Scientist: The target is the carbohydrate kinase PfkB domain-containing protein from Aureicoccus marinus, or possibly one domain of it: MGLDFIEKHIDAIDLVFLSGKEEMLADLQALSTSKHTLLVPTLGAQGSLAFYENKMYKQEALEVETIVDSTGCGDAFQAAFCLEWIGSKDIQNSLYAGALAAQKVLGYMGGVNTDF

The starting antibody Fv is: VH: DVQLQESGPSLVKPSQTLSLTCSVTGDTRNIPYWSWIRKFPGNRLEYMGYVETTGNANYNPSLKSRISITRDTSKNQYYLDLNSVTTEDTATYYCANNNLDYWGQGTLVTVSA VL: DIVLTQSPATLSVTPGNSVSLSCRASQSVFLLIHWYQQKSHESPRLLIKYATQLESGIPSRFRGRGRGTRFRLSINSVETEDFGMYFCQQSFYRPATFGGGTKLEIK

Co-folded model of the target and the binder:
């Protein structure tokens, strides 16, 4: 999902996840300041950020001893983030839930953990 | 709210291992990892590394061959081991949470023969 | 490692006057600069996170600004309890790094 789409539809979207790059961050912050949308760029090894109403939050990527497979890492992050967000409405806790889910996926082959 | 307290020896001899404990009380439910930071004479601060509640750790590359950070979640304790110390490791050692908004009191460790 | 250069090393001020402290990063850290105060025999105390966000319980006379490589901490109408060391810290790149500090002292 690119910045152009977000800008066109920001008034209709409460929560946006995207793969972030450093050059996008200022634009994302500006969008969150002028809108009431929660924007959550993920930054790979640098973790994730969230922008909401002129505030910024950061979650470090949680460590994985060996990266087996990154398949499904973004989906796991988003699902866990949303589940925590629905329950608590706490952005920092939601980032942590997403990071924890991504950590678990990175440690298992094929993006599926069969040994919980 | 969270409270942290460092404990361990105040004097360590060169070539020995410096071992410190961070004891944590309070609500830790949303704190994903715990940090060690040290302050040298002359007010230079160095971030040493952290350990996640899951046991995974990340270390400052400048210390990687000598440092180990571990934890015991049942005791809410986090441990720093720094091997093969020299007088240059003399510093005040702090533990802190992930966001560095909760810090322990600090403990001065002197490395001297 | 990201080098943070703080200036001046020492700043002498009469209470009631305003000051501004500088932190310069060796490369862009976006907004991920945090400011700490440390008084003698105390632990560092977080004042400002993410360049501009005032930490709960910190007086509004403290104000942060900046982005990218250049950051400032301002103290409006310095009070006697404000004297001590001030450090900036970046959290954008690993390892986290600190500036060398600015000592704020009574003139």

Colleague: All structures and binding outcomes here are computed, and none is measured.

Scientist: I number each chain sequentially, marking heavy H: and light L: and leaving target residues unprefixed. What happens in the first trial, H:P32N with L:F92W?

Colleague: The pair is predicted to bind better and becomes the current lead. H:N32 rests on Y96, as proline did. L:W92 keeps its predecessor's contacts with E22, L25 and Q46, and also reaches L43. The larger ring may offset the heavy chain's lost contacts with E60 and E63, though neither substitution is tested alone.

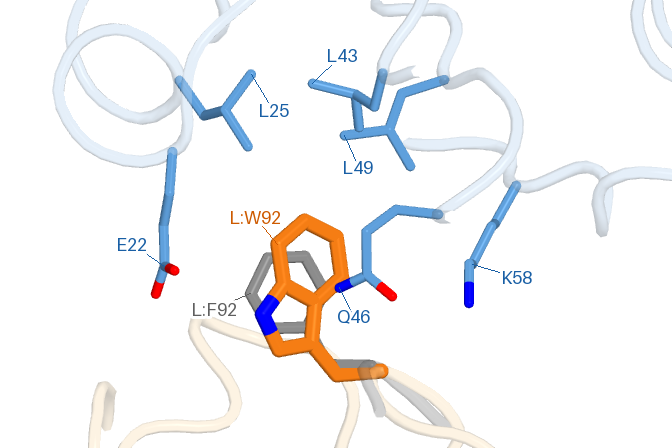
L:F92W near E22, L25, L43 and Q46, with the old side chain gray, the new one orange and target residues blue. The close-ups each come from a single predicted structure, whose polar contacts are dashed; the text follows the consensus of the predictions, so the two can differ.

Scientist: What about L:L32K, L:Y93F and L:R94K?

Colleague: They come out far behind in the prediction, with no reliable placement on the target. In the lead, L:L32 lies against M56 and K58, L:Y93 grazes E22 and Q46, and L:R94 forms salt bridges with E60 and E63. A lysine at L:32 might repel K58.

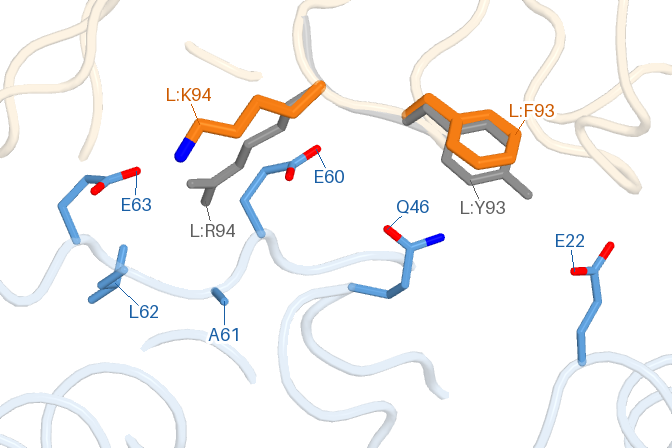
L:R94K and L:Y93F laid onto the earlier pose, near E22, Q46, E60 and E63.

Scientist: And L:L31I, L:Y50D and L:S91P?

Colleague: These are predicted to weaken binding greatly, leaving the pose uncertain. L:L31 touches M56, while L:Y50 covers M56, Y57 and K58 and hydrogen-bonds to the K58 backbone. Aspartate cannot supply that broad surface, and proline could distort the loop where the L:S91 backbone bonds to K58.

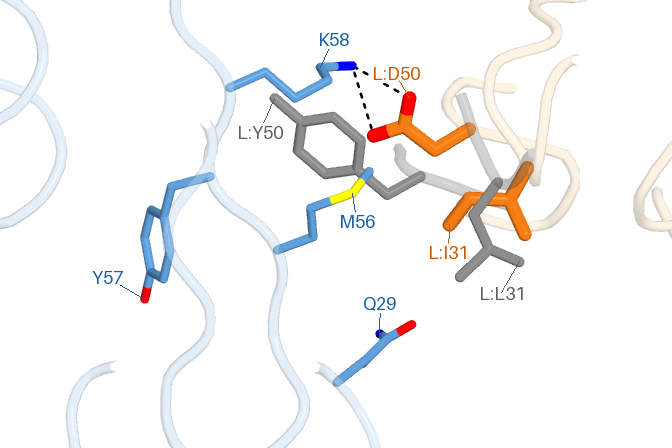
L:Y50D and L:L31I beside M56, Y57 and K58.

Scientist: How do H:N58D, L:F30W and L:W92L fare?

Colleague: They are computed to be strongly unfavorable, with no dependable pose. H:N58 hydrogen-bonds to E63, which could repel an aspartate. The other substitutions resize the rings flanking L25, so a poorer hydrophobic fit is also plausible.

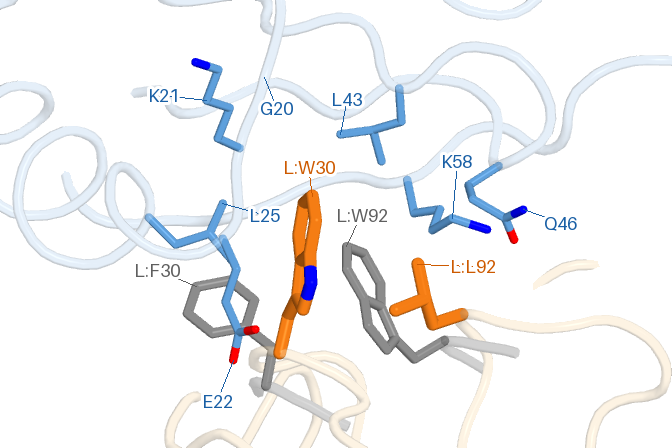
L:F30W and L:W92L near E22, L25, L43 and Q46.

Scientist: Take H:N56P, L:Y50F and L:S91P.

Colleague: That variant is predicted to bind much worse and finds no convincing position. H:N56 only skims E63 and Q103. Phenylalanine keeps the L:Y50 ring but lacks the hydroxyl that presumably bonds to the K58 backbone. Either proline could also be responsible.

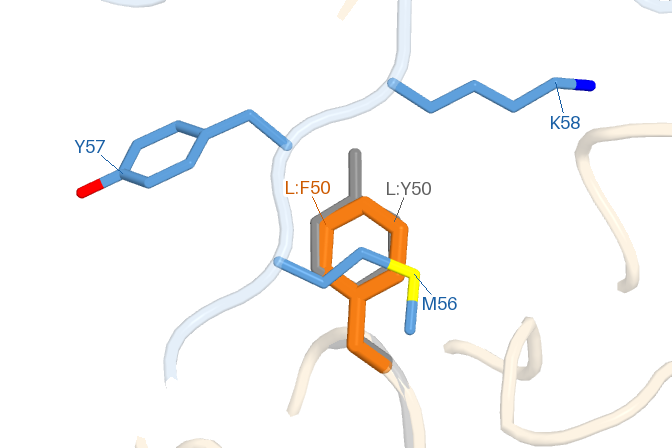
L:Y50F laid onto the earlier pose, beside M56, Y57 and K58.

Scientist: What do H:T54S and L:L31Y do?

Colleague: They come out behind in the prediction. Tyrosine contacts M56 just as leucine did, and serine gives up a faint touch on L100. H:E52 loses its hydrogen bond to Q103, but L:W92 gains one to K58, so the contacts leave the decline largely unexplained.

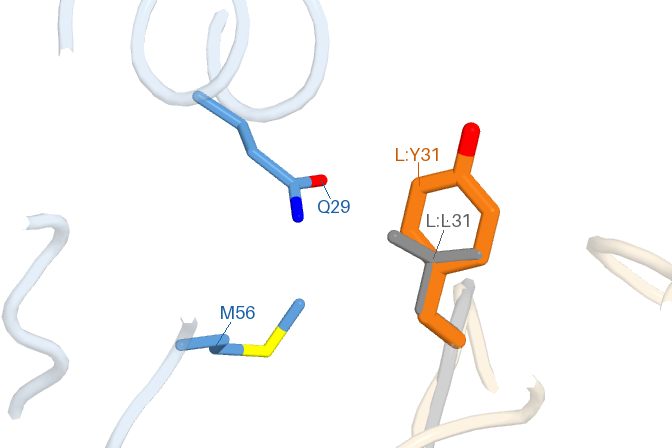
L:L31Y near Q29 and M56.

Scientist: And H:A57K with L:L32W?

Colleague: This pair is predicted to weaken binding sharply, and its placement is unreliable. H:A57 hardly meets E63, whereas L:L32 already sits against M56 and K58, where tryptophan may be too bulky.

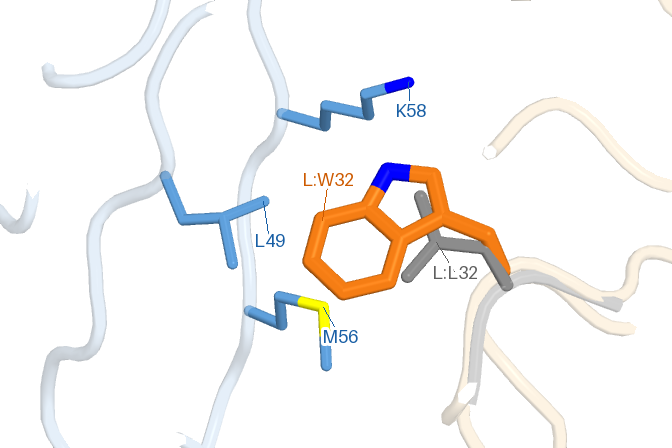
L:L32W laid onto the earlier pose, near L49, M56 and K58.

Scientist: What about H:E52W, L:Y93L and L:R94M?

Colleague: They come out about level in the prediction, so the lead stays. H:W52 trades contacts with L62 and Q103 for Y96, and L:L93 settles against Q46. L:M94 touches E60 without the arginine's salt bridges, while H:Y50 gains a hydrogen bond to E60. Those bridges therefore seem replaceable, at least in this combination.

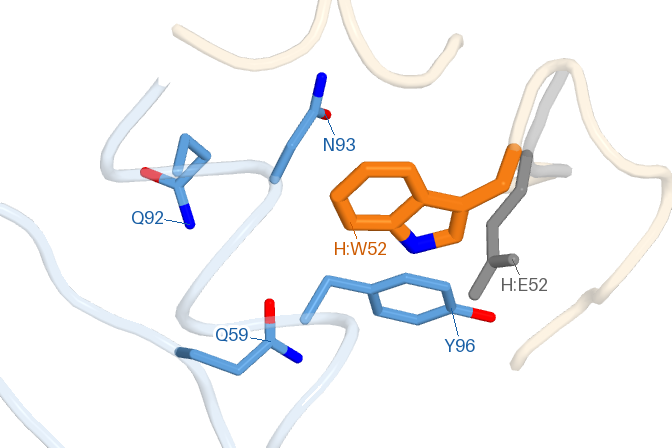
H:E52W near Q59, Q92, N93 and Y96, with the old binder laid onto the new pose.

Scientist: Consider L:S28N, L:Y50R and L:R94Y.

Colleague: The set is computed to be highly unfavorable, with no trustworthy pose. It disturbs the L:S28 hydrogen bond to E22, the L:Y50 cover over M56 to K58, and the acidic pairing of L:R94 all at once. Arginine beside K58 could add repulsion.

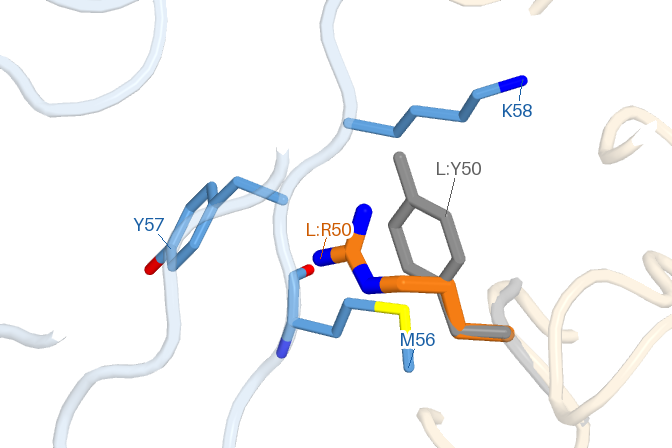
L:Y50R laid onto the earlier pose, beside M56, Y57 and K58.

Scientist: How does H:N30P with L:L32Y do?

Colleague: It falls far behind in the prediction, and the binding position is unresolved. Proline removes the amide of H:N30, which hydrogen-bonds to N93. Tyrosine, like lysine and tryptophan, is larger than L:L32, which suggests limited room beside M56 and K58.

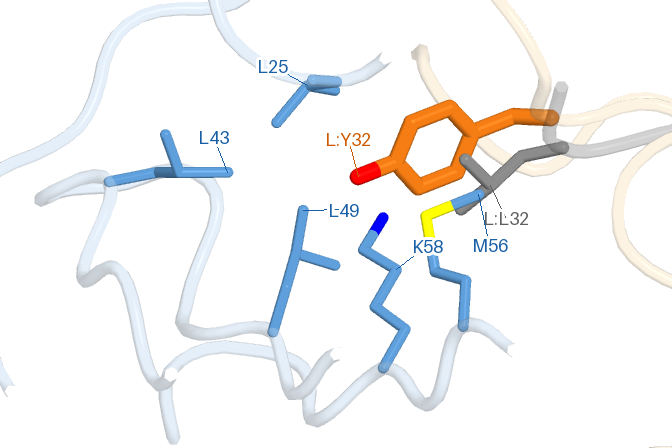
L:L32Y near L49, M56 and K58.

Scientist: And L:S91D, L:W92Y and L:R94N?

Colleague: This combination is predicted to bind worse. L:D91 retains the backbone bond to K58, but L:Y92 contacts only Q46, giving up E22, L25 and L43. L:N94 merely brushes E60, without salt bridges. The thinner contact from this loop probably accounts for the loss.

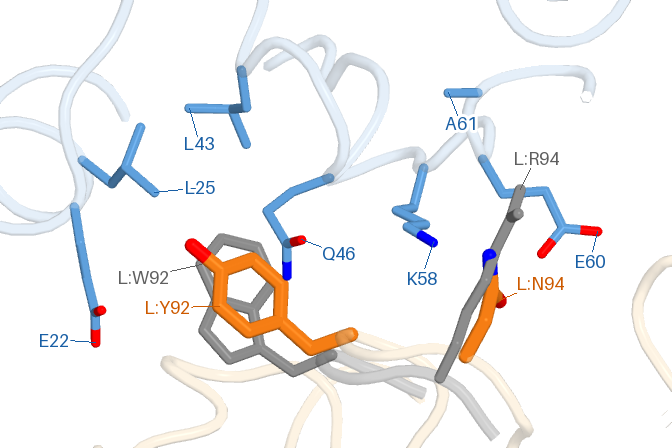
L:W92Y and L:R94N near E22, L25, Q46 and E60.

Scientist: What happens with H:E52D, H:N98Q and L:Y93R?

Colleague: Together they are predicted to strengthen binding, making this the current lead. L:R93 turns a marginal contact into a salt bridge with E22 and lies against Q46. H:Q98 just reaches Q92. The shorter H:D52 loses the bond to Q103, but H:N56 picks one up, H:T54 meets L100 and H:N32 bonds to N93. The new charge pair is a plausible contributor.

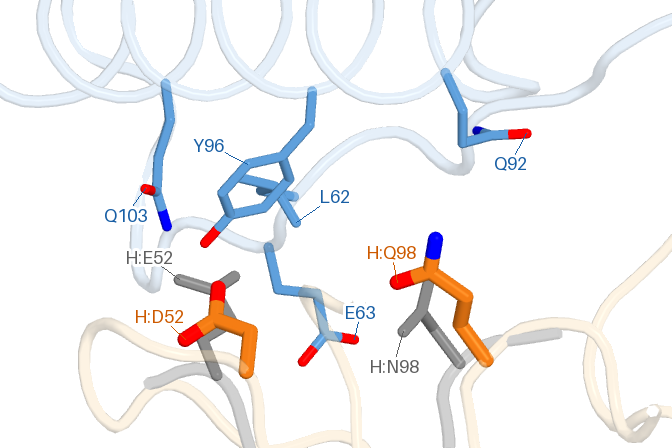
H:E52D and H:N98Q near L62, Q92, Y96 and Q103.

Scientist: What about H:N99Q and L:L32A?

Colleague: They come out ahead in the prediction and are carried forward. The longer H:Q99 hydrogen-bonds to Q92, which asparagine only grazed. L:A32 withdraws from K58 and nearly from M56, while L:W92 exchanges L43 for L49 and K58. Alanine may make room for that ring, consistent with the poor showing of larger residues at L:32.

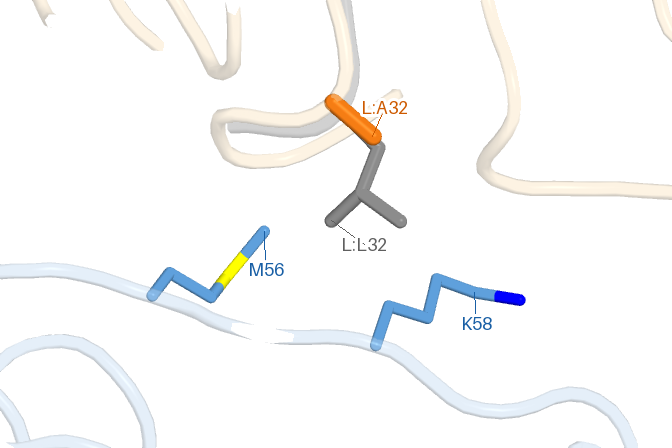
L:L32A beside M56 and K58.

Scientist: And H:D52Y with L:R93N?

Colleague: The pair is computed to be unfavorable. H:Y52 bonds to Q59 and contacts L62 and Y96, but H:Y33 loses Q59 and L62, and H:T53 loses its bond to Y96. L:N93 keeps a hydrogen bond to Q46 but no salt bridge to E22. The tyrosine seems mostly to replace its neighbors' contacts, leaving the lost charge pair uncompensated.

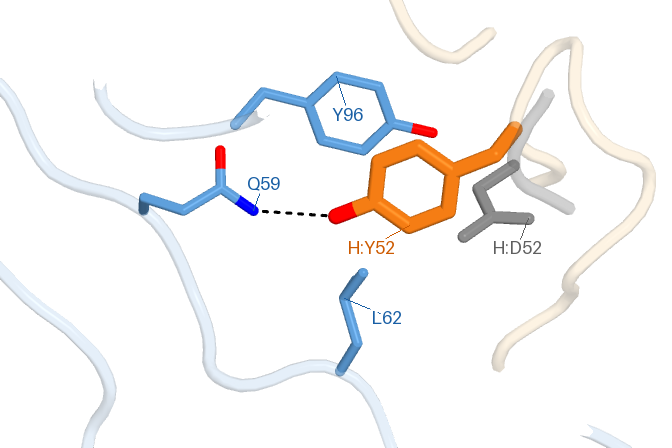
H:D52Y near Q59, L62 and Y96.

Scientist: How about H:R29Y, H:D52Q and L:L31A?

Colleague: This variant is predicted to bind better and becomes the current lead. H:Q52 lies against L62 and hydrogen-bonds to Y96 and Q103, apparently suiting this partly polar site better than the short aspartate. H:Y33 and H:T53 lose the same contacts as before, but H:N30 gains a bond to D90. H:Y29 has only glancing contact with E84 and S88, in place of N93, and L:A31 loosens its touch on M56.

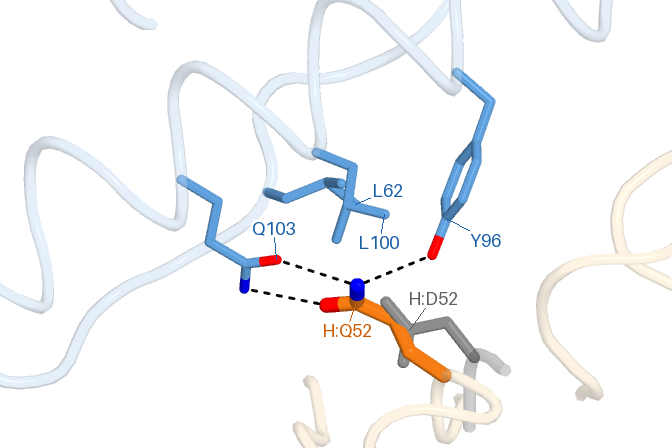
H:D52Q near L62, Y96, L100 and Q103.

Scientist: Which design is best overall?

Colleague: That last one, which has a confidently modelled interface and is predicted to bind far better than the start. It carries H:R29Y, H:P32N, H:E52Q, H:N98Q, H:N99Q, L:L31A, L:L32A, L:F92W and L:Y93R: VH: DVQLQESGPSLVKPSQTLSLTCSVTGDTYNINYWSWIRKFPGNRLEYMGYVQTTGNANYNPSLKSRISITRDTSKNQYYLDLNSVTTEDTATYYCANQQLDYWGQGTLVTVSA VL: DIVLTQSPATLSVTPGNSVSLSCRASQSVFAAIHWYQQKSHESPRLLIKYATQLESGIPSRFRGRGRGTRFRLSINSVETEDFGMYFCQQSWRRPATFGGGTKLEIK

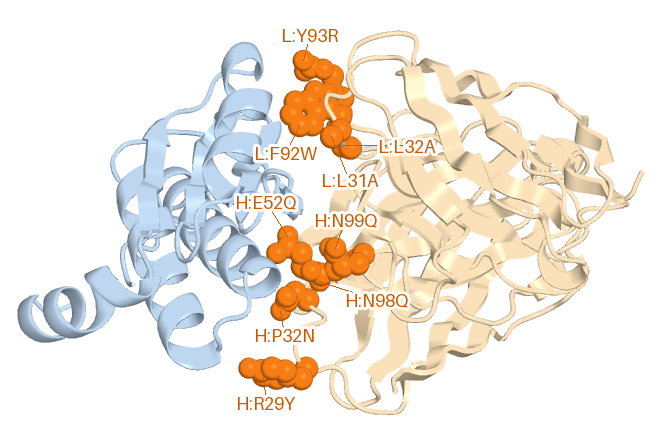
The final complex, with the target pale blue, the binder pale orange and side chains that differ from the start as orange spheres.

Scientist: What does this target want from a binder?

Colleague: The predictions favor aromatic light-chain contacts: L:F30 against L25, A26, F51 and M56, L:Y50 along M56 to K58, and L:W92 between E22, L25, L49 and K58. Alanines at L:31 and L:32 fit alongside, while L:Q53 and L:S91 add hydrogen bonds. Arginine suits L:94, facing E60 and E63. It is also favored at L:93, although its E22 salt bridge is not a steady feature of the final model.

On the heavy chain, they favor neutral amides: H:N30 and H:N32 toward N93, H:Q52 toward Y96 and Q103, H:N58 toward E63 and H:Q99 against Q92. They disfavor enlarging L:32, replacing L:Y50, shrinking L:W92 and putting proline into contact loops. Every substitution comes with others, so these preferences are inferences from combinations.